Client: A lone aspartate sits among the mostly hydrophobic side chains of this site, on a bacterial membrane-associated phospholipid phosphatase.

The target sequence is: MKKFAISVVILLGMSSFVYAKSTTESIGDILAVALPIGAYGTSLYLSDKNGQMQFYKSYGTTMGATYILKYTVREKRPDSNNRDSFPSGHTSSAFAGASFIDKRYGLKYAILPYLAAIYTGYSRVHANRHHPIDVYAGAAIGILSSWYFVTPYKNLQVTPIVSSDFKGLSLNYKW

The starting minibinder is: SEELEKEFFELLEKEVKKAVEEAKKKGASEEELELAVRFGAIKASLEFLAREPDNDEEAAERMAIVVKYFLQFED

Backbone model:
């Protein structure tokens, strides 16, 4: 896992270093599709039938809500006169995939998916396709859908991401 | 750089606190509080990366800071 995580860091760093907007945008486009496919593929590999159904419900709700909001809110994109800016579909798709893995299979398996989803969101703002709020909303929709429809696999517990004095908002626990 | 790490952790604290407080107002369960923390951390990360860097080296450093933060939860 650490070797794979290091490889992902090197790849993301190299893409930022090597080339500008078009490379970053292309990687974001790929990840927006790869994350939900990978999440569903994980449930297939594990023969997790309940997880497969939960994924259909959460991902379908994510994309349905994204689509409805795009055509009811009609926010103008920063780079064109298109009025489908809010929320970001790339971001909602990516986070629906990553958060499914988090909720169903555990946070440790979702670390790299989350980093990939963050990169997808970043790529939208970097490419000037979306305002930052579109990306935040997309992430929220994907994550909320997973928390609503997806239950932990077998007896897994939801893992805290912040320290035991979380109520005091200390961030020194795991850094 | 220490300055960029401080910037990230200030954002992280701000967004996690905001998300948790909003969730508590709605009577969030323990599981829903973990959702709020995840969203706050992710939003802080996206906001930190959305800030215009001075150069490609700073852009890479910003990404590395976010990656370093999330990697601590892998184990």
């Amino acid at each position: 896992m650490k070797k794979f995580a290091i490889s992902v860091v090197i790849l993301l760093g190299m893409s930022s270093f090597v080339y500008a907007k078009s490379t970053t945008e292309s990687i974001g486009d790929i990840l927006a599709v790869a994350l939900p496919i990978g999440a569903y593929g994980t449930s297939l590999y594990l023969s997790d039938k309940n997880g497969q159904m939960q994924f259909y419900k959460s991902y379908g709700t994510t994309m349905g809500a994204t689509y409805i909001l795009k055509y009811t809110v009609r926010e103008k994109r920063p780079d064109s006169n298109n009025r489908d800016s809010f929320p970001s579909g790339h971001t909602s798709s990516a986070f629906a995939g990553a958060s499914f893995i988090d909720k169903r299979y555990g946070l440790k398996y979702a670390i790299l998916p989350y980093l990939a989803a963050i990169y997808t969101g970043y790529s939208r703002v970097h490419a000037n396709r979306h305002h930052p709020i579109d990306v935040y909303a997309g992430a929220a929709i994907g994550i909320l859908s997973s928390w609503y429809f997806v239950t932990p696999y077998k007896n897994l517990q939801v893992t805290p991401i912040v320290s035991s004095d979380f109520k005091g908002l200390s961030l020194n626990y795991k850094w | 750089s220490e300055e960029l790490e401080k910037e990230f952790f200030e954002l992280l604290e701000k967004e996690v606190k905001k998300a948790v407080e909003e969730a508590k107002k709605k009577g969030a369960s323990e599981e829903e509080l973990e959702l709020a923390v995840r969203f706050g951390a992710i939003k802080a990360s996206l906001e930190f990366l959305a800030r215009e860097p001075d150069n490609d080296e700073e852009a890479a450093e910003r990404m590395a800071i976010v990656v370093k933060y999330f990697l601590q939860f892998e184990d």

How do they fit together?

Consultant: The binder's second helix runs along the site and meets that aspartate, target D102, while its first and third helices add contacts. Every structure and binding change here comes from a computed prediction, with nothing measured.

Client: The first round is R38K. Binder R38, in the second helix, forms a salt bridge with target D102, rests against W147 and hydrogen-bonds to the backbone of T159.

Consultant: The swap is predicted to be strongly deleterious, and no reliable bound arrangement emerges. Lysine keeps the charge, so the site probably depends on arginine's flat guanidinium group, which can donate hydrogen bonds in several directions. R38 stays.

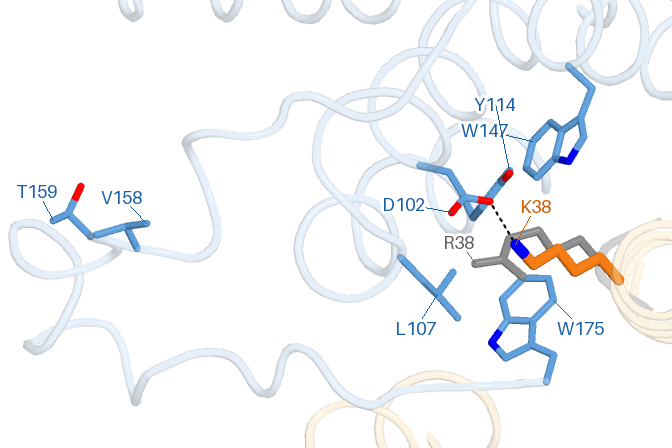
R38K near target D102, W147 and T159, with the old side chain gray, the new one orange and target residues blue. In every panel, a dashed line is a polar contact in that particular model; the discussion ignores those that don't recur across predictions.

Client: What about E31V? Binder E31 pairs with target K103, touches W147 and V158, and makes a backbone hydrogen bond to W147.

Consultant: It is predicted to bind far worse. The binder's placement becomes uncertain, plausibly in part because a short, uncharged valine cannot pair with K103.

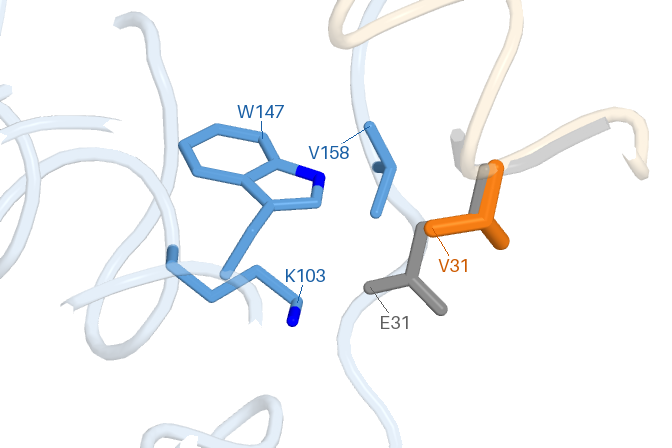
E31V beside target K103, W147 and V158.

Client: Further along that helix, binder I42 lies against target F95 and Y114. How does I42T fare?

Consultant: It scores far below the starting design, with no dependable pose. Threonine is smaller and carries a hydroxyl, so it likely fits this aromatic patch poorly.

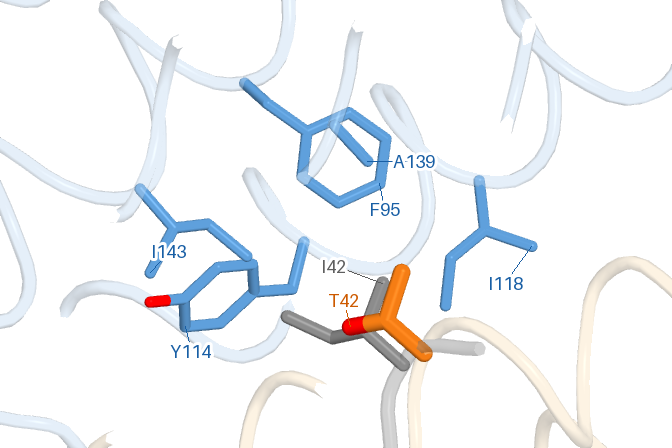
I42T among target F95, Y114 and I118.

Client: Its neighbour, binder A41, has no consistent contact with the target. What does A41I do?

Consultant: It is expected to enhance affinity greatly. I41 reaches target W175 and the binder shifts: its R38 also meets W175, and its F39 meets target I143 and L144, while some contacts, including one with target P160, drop away. Added hydrophobic surface against the tryptophan may favor this new seating. The A41I variant becomes the best design so far.

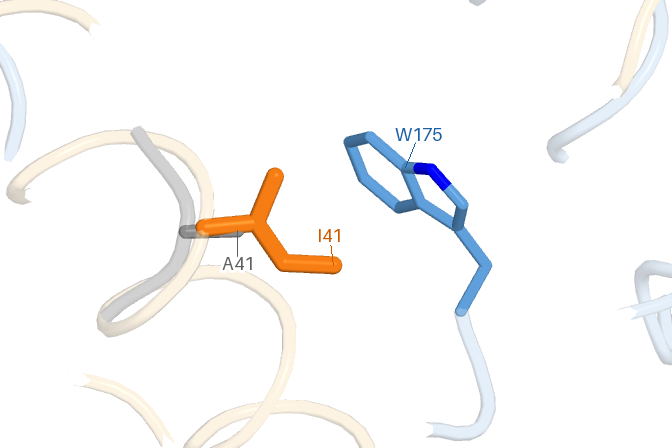
A41I next to target W175.

Client: On that background comes S45Q. Binder S45 sits against target I118.

Consultant: The predicted effect is sharply negative. No trustworthy complex is available to inspect, but a long polar side chain may not fit where serine lies close to a hydrophobic residue.

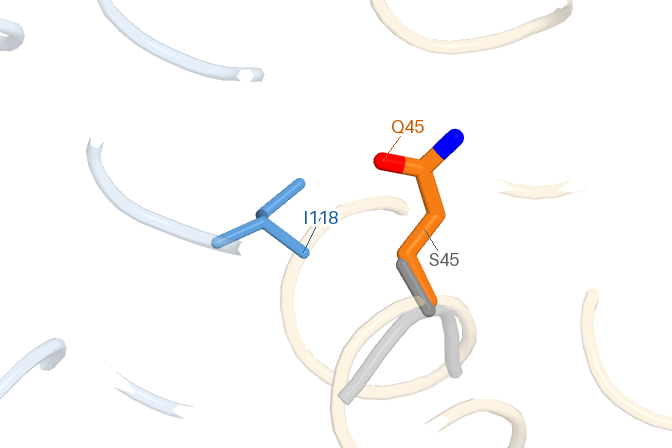
S45Q by target I118, with the variant overlaid on the earlier design's pose.

Client: And I42W, replacing the isoleucine that touches target F95 and Y114?

Consultant: That scores far below the best design so far, and the binder finds no convincing placement. Tryptophan is probably too bulky. Together with threonine, it suggests that this spot needs a particular shape as well as hydrophobicity.

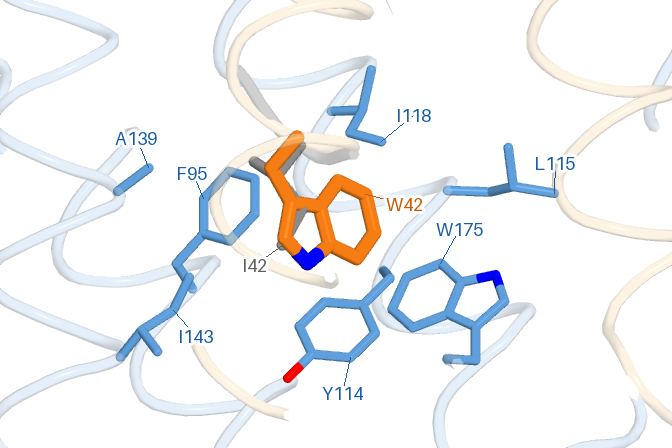
I42W overlaid on the earlier design's pose, near target F95, Y114, I118 and I143.

Client: The next round is A50F. Binder A50, late in the second helix, touches target P132.

Consultant: This variant is predicted to bind better. F50 keeps P132 and adds target G121, Y122, V125, V135 and Y136. Elsewhere, binder R38 gains target L107, and binder F70 gains target Y114. The ring seems to fill a hydrophobic hollow that alanine leaves open. A50F is carried forward with A41I.

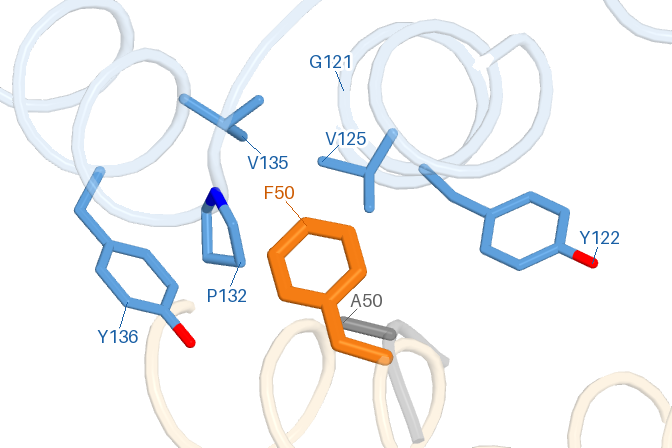
A50F among target G121, Y122, V125, P132, V135 and Y136.

Client: Next door, binder L49 leans on target Y122. What happens with L49R?

Consultant: It is expected to reduce affinity substantially. Arginine still touches Y122, but the binder moves, its I41 leaving target W175 and its M63 leaving Y122. Leucine's compact shape may be what lets the surrounding contacts form.

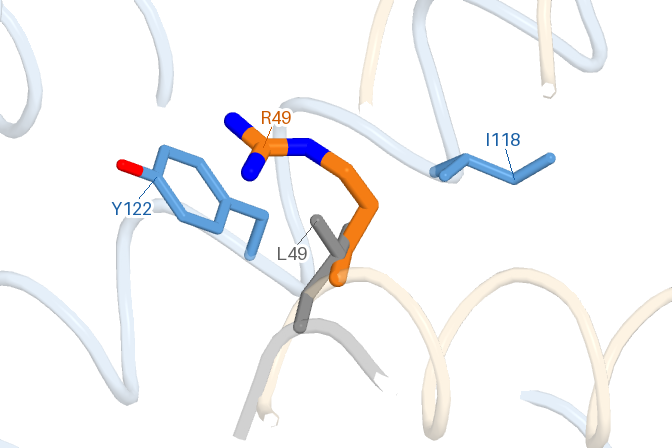
L49R beside target I118 and Y122.

Client: How about E31W? In the best design so far, binder E31 pairs with target K103 and contacts W147.

Consultant: The predicted effect is negative. Tryptophan retains the W147 contact but gives up the salt bridge. As with valine, the missing charge is a likely cost, though the large ring may partly compensate.

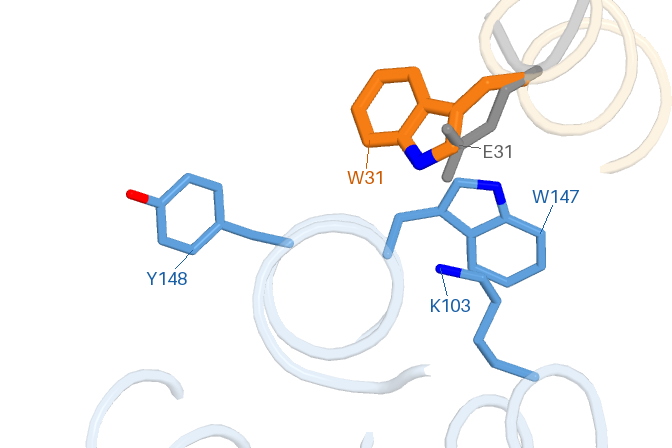
E31W near target K103, W147 and Y148.

Client: Binder I41 rests on target W175. What is the prediction for I41Y?

Consultant: It is predicted to bind much worse. Tyrosine touches both W175 and target L171, but the pose changes and binder F70 loses target Y114. Perhaps isoleucine is large enough to bridge the gap that alanine leaves, whereas a ring displaces the helix.

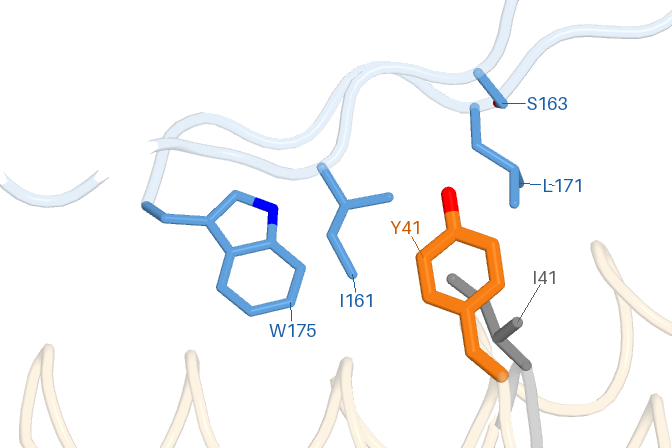
I41Y with target I161, S163, L171 and W175.

Client: And L35I, where binder L35 lies against target W147?

Consultant: That is predicted to be neutral. I35 keeps W147 and adds target L144. As the binder resettles, its E34 hydrogen-bonds to W147, while its F39 trades target I143 and L144 for Y136. Gains and losses may roughly cancel, and L35 is retained.

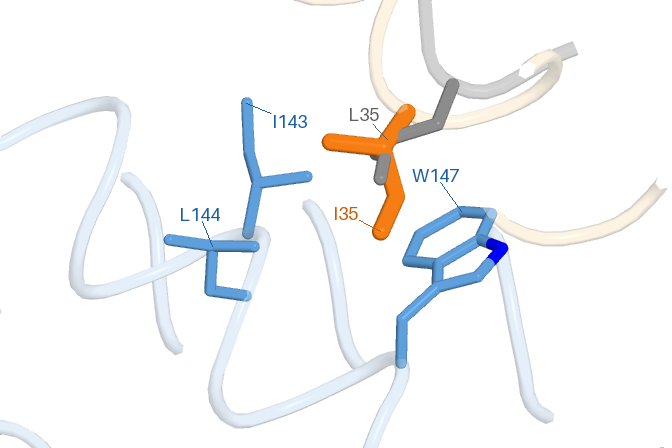
L35I alongside target I143, L144 and W147.

Client: F50D changes the binder ring that sits among target G121, Y122, V125, P132, V135 and Y136. How does it compare?

Consultant: It scores far below the best design so far. Of those partners, aspartate keeps only V125. It probably leaves the hollow unfilled, as alanine does, while also placing a charge in nonpolar surroundings.

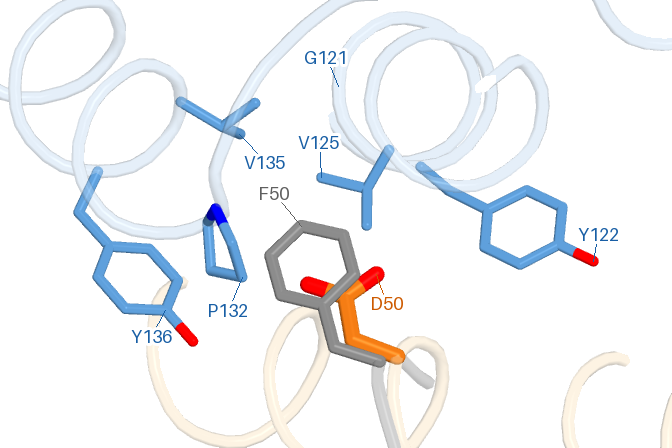
F50D amid target G121, Y122, V125, P132, V135 and Y136.

Client: What about L49F, at the leucine touching target Y122?

Consultant: The swap is predicted to be highly deleterious. Phenylalanine contacts target I118 as well as Y122, yet binder M63 loses Y122, just as it does with arginine. Both larger replacements may crowd the packing around that tyrosine, whether charged or not.

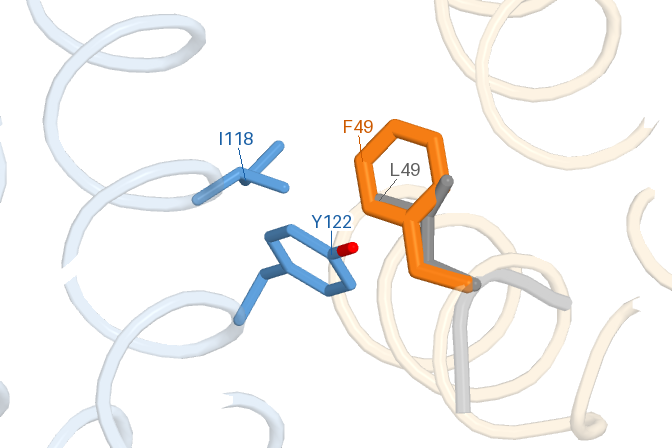
L49F next to target I118 and Y122.

Client: In the first helix, binder L12 touches target L171 in the starting design but now has no stable partner. What does L12F give?

Consultant: It is expected to reduce affinity. F12 reaches target Y173, while binder R38 and F70 lose target L107 and Y114, respectively. A new contact at the edge may come at the expense of more central packing.

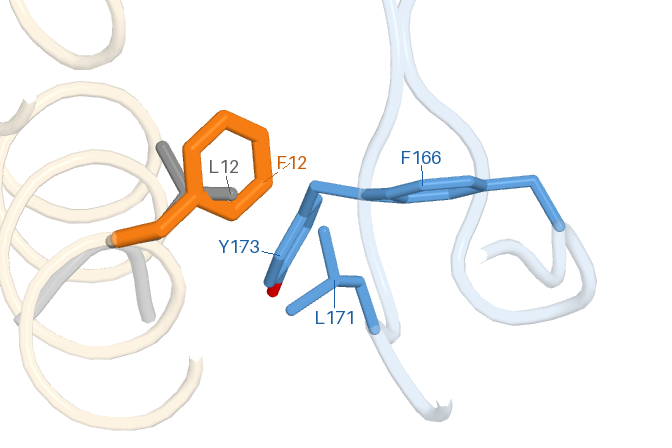
L12F near target F166, L171 and Y173.

Client: And I42L, at the isoleucine against target F95 and Y114?

Consultant: The predicted effect is strongly negative. Leucine keeps both partners and adds target I118, while binder S45 loses I118 and binder R38 loses target L107. These contacts hardly explain so large a drop, though all the swaps here are consistent with a need for isoleucine's exact size and branching.

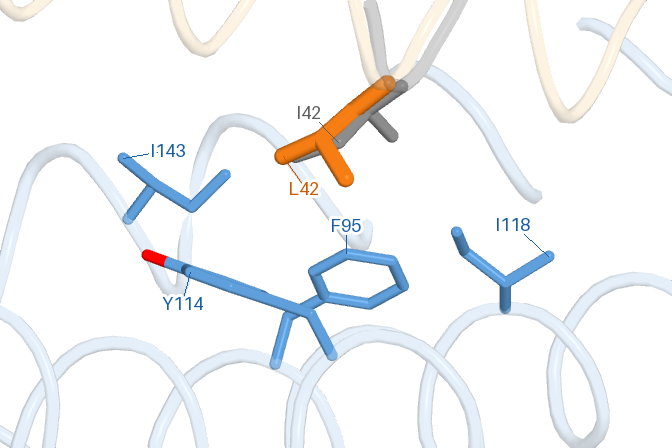
I42L among target F95, Y114, I118 and I143.

Client: Which design comes out best overall?

Consultant: The one combining A41I and A50F, which is predicted to bind far better than the start and has a confidently modelled interface.

Its sequence is: SEELEKEFFELLEKEVKKAVEEAKKKGASEEELELAVRFGIIKASLEFLFREPDNDEEAAERMAIVVKYFLQFED

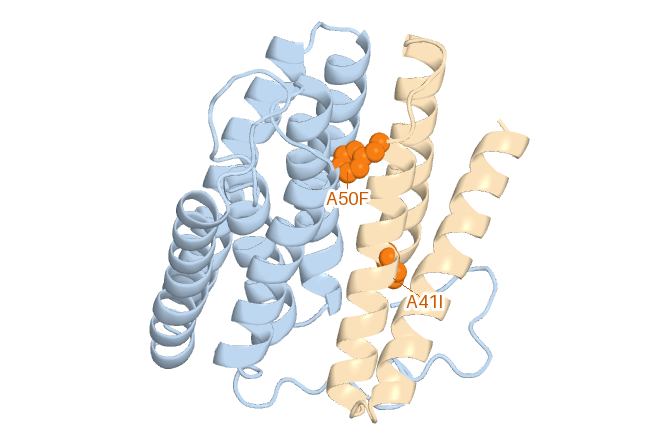
The whole final complex, with the target pale blue, the binder pale orange and the side chains changed by A41I and A50F as orange spheres.

Client: So what does this target want from a binder?

Consultant: The predictions favor a second helix with charged anchors at one end and closely fitted hydrophobic side chains beyond them. The anchors are binder E31, paired with target K103, and binder R38, paired with target D102, where lysine is no substitute. The preferred packing puts binder I41 on target W175, I42 against target F95 and Y114, L49 on target Y122, and F50 in the hollow around target V125 and P132. Binder position 45 favors small serine over glutamine, and position 35 accepts leucine or isoleucine. Binder M63, V67, F70 and F73 add modelled packing from the third helix, though no swap tests them.

The predictions argue against removing the salt bridges, putting a charge at binder position 49 or 50, reshaping I42, or placing rings at 12, 41 or 49. Extra contacts alone are not enough: both predicted gains come from replacing an alanine with a hydrophobic side chain that appears to fit the space beside it.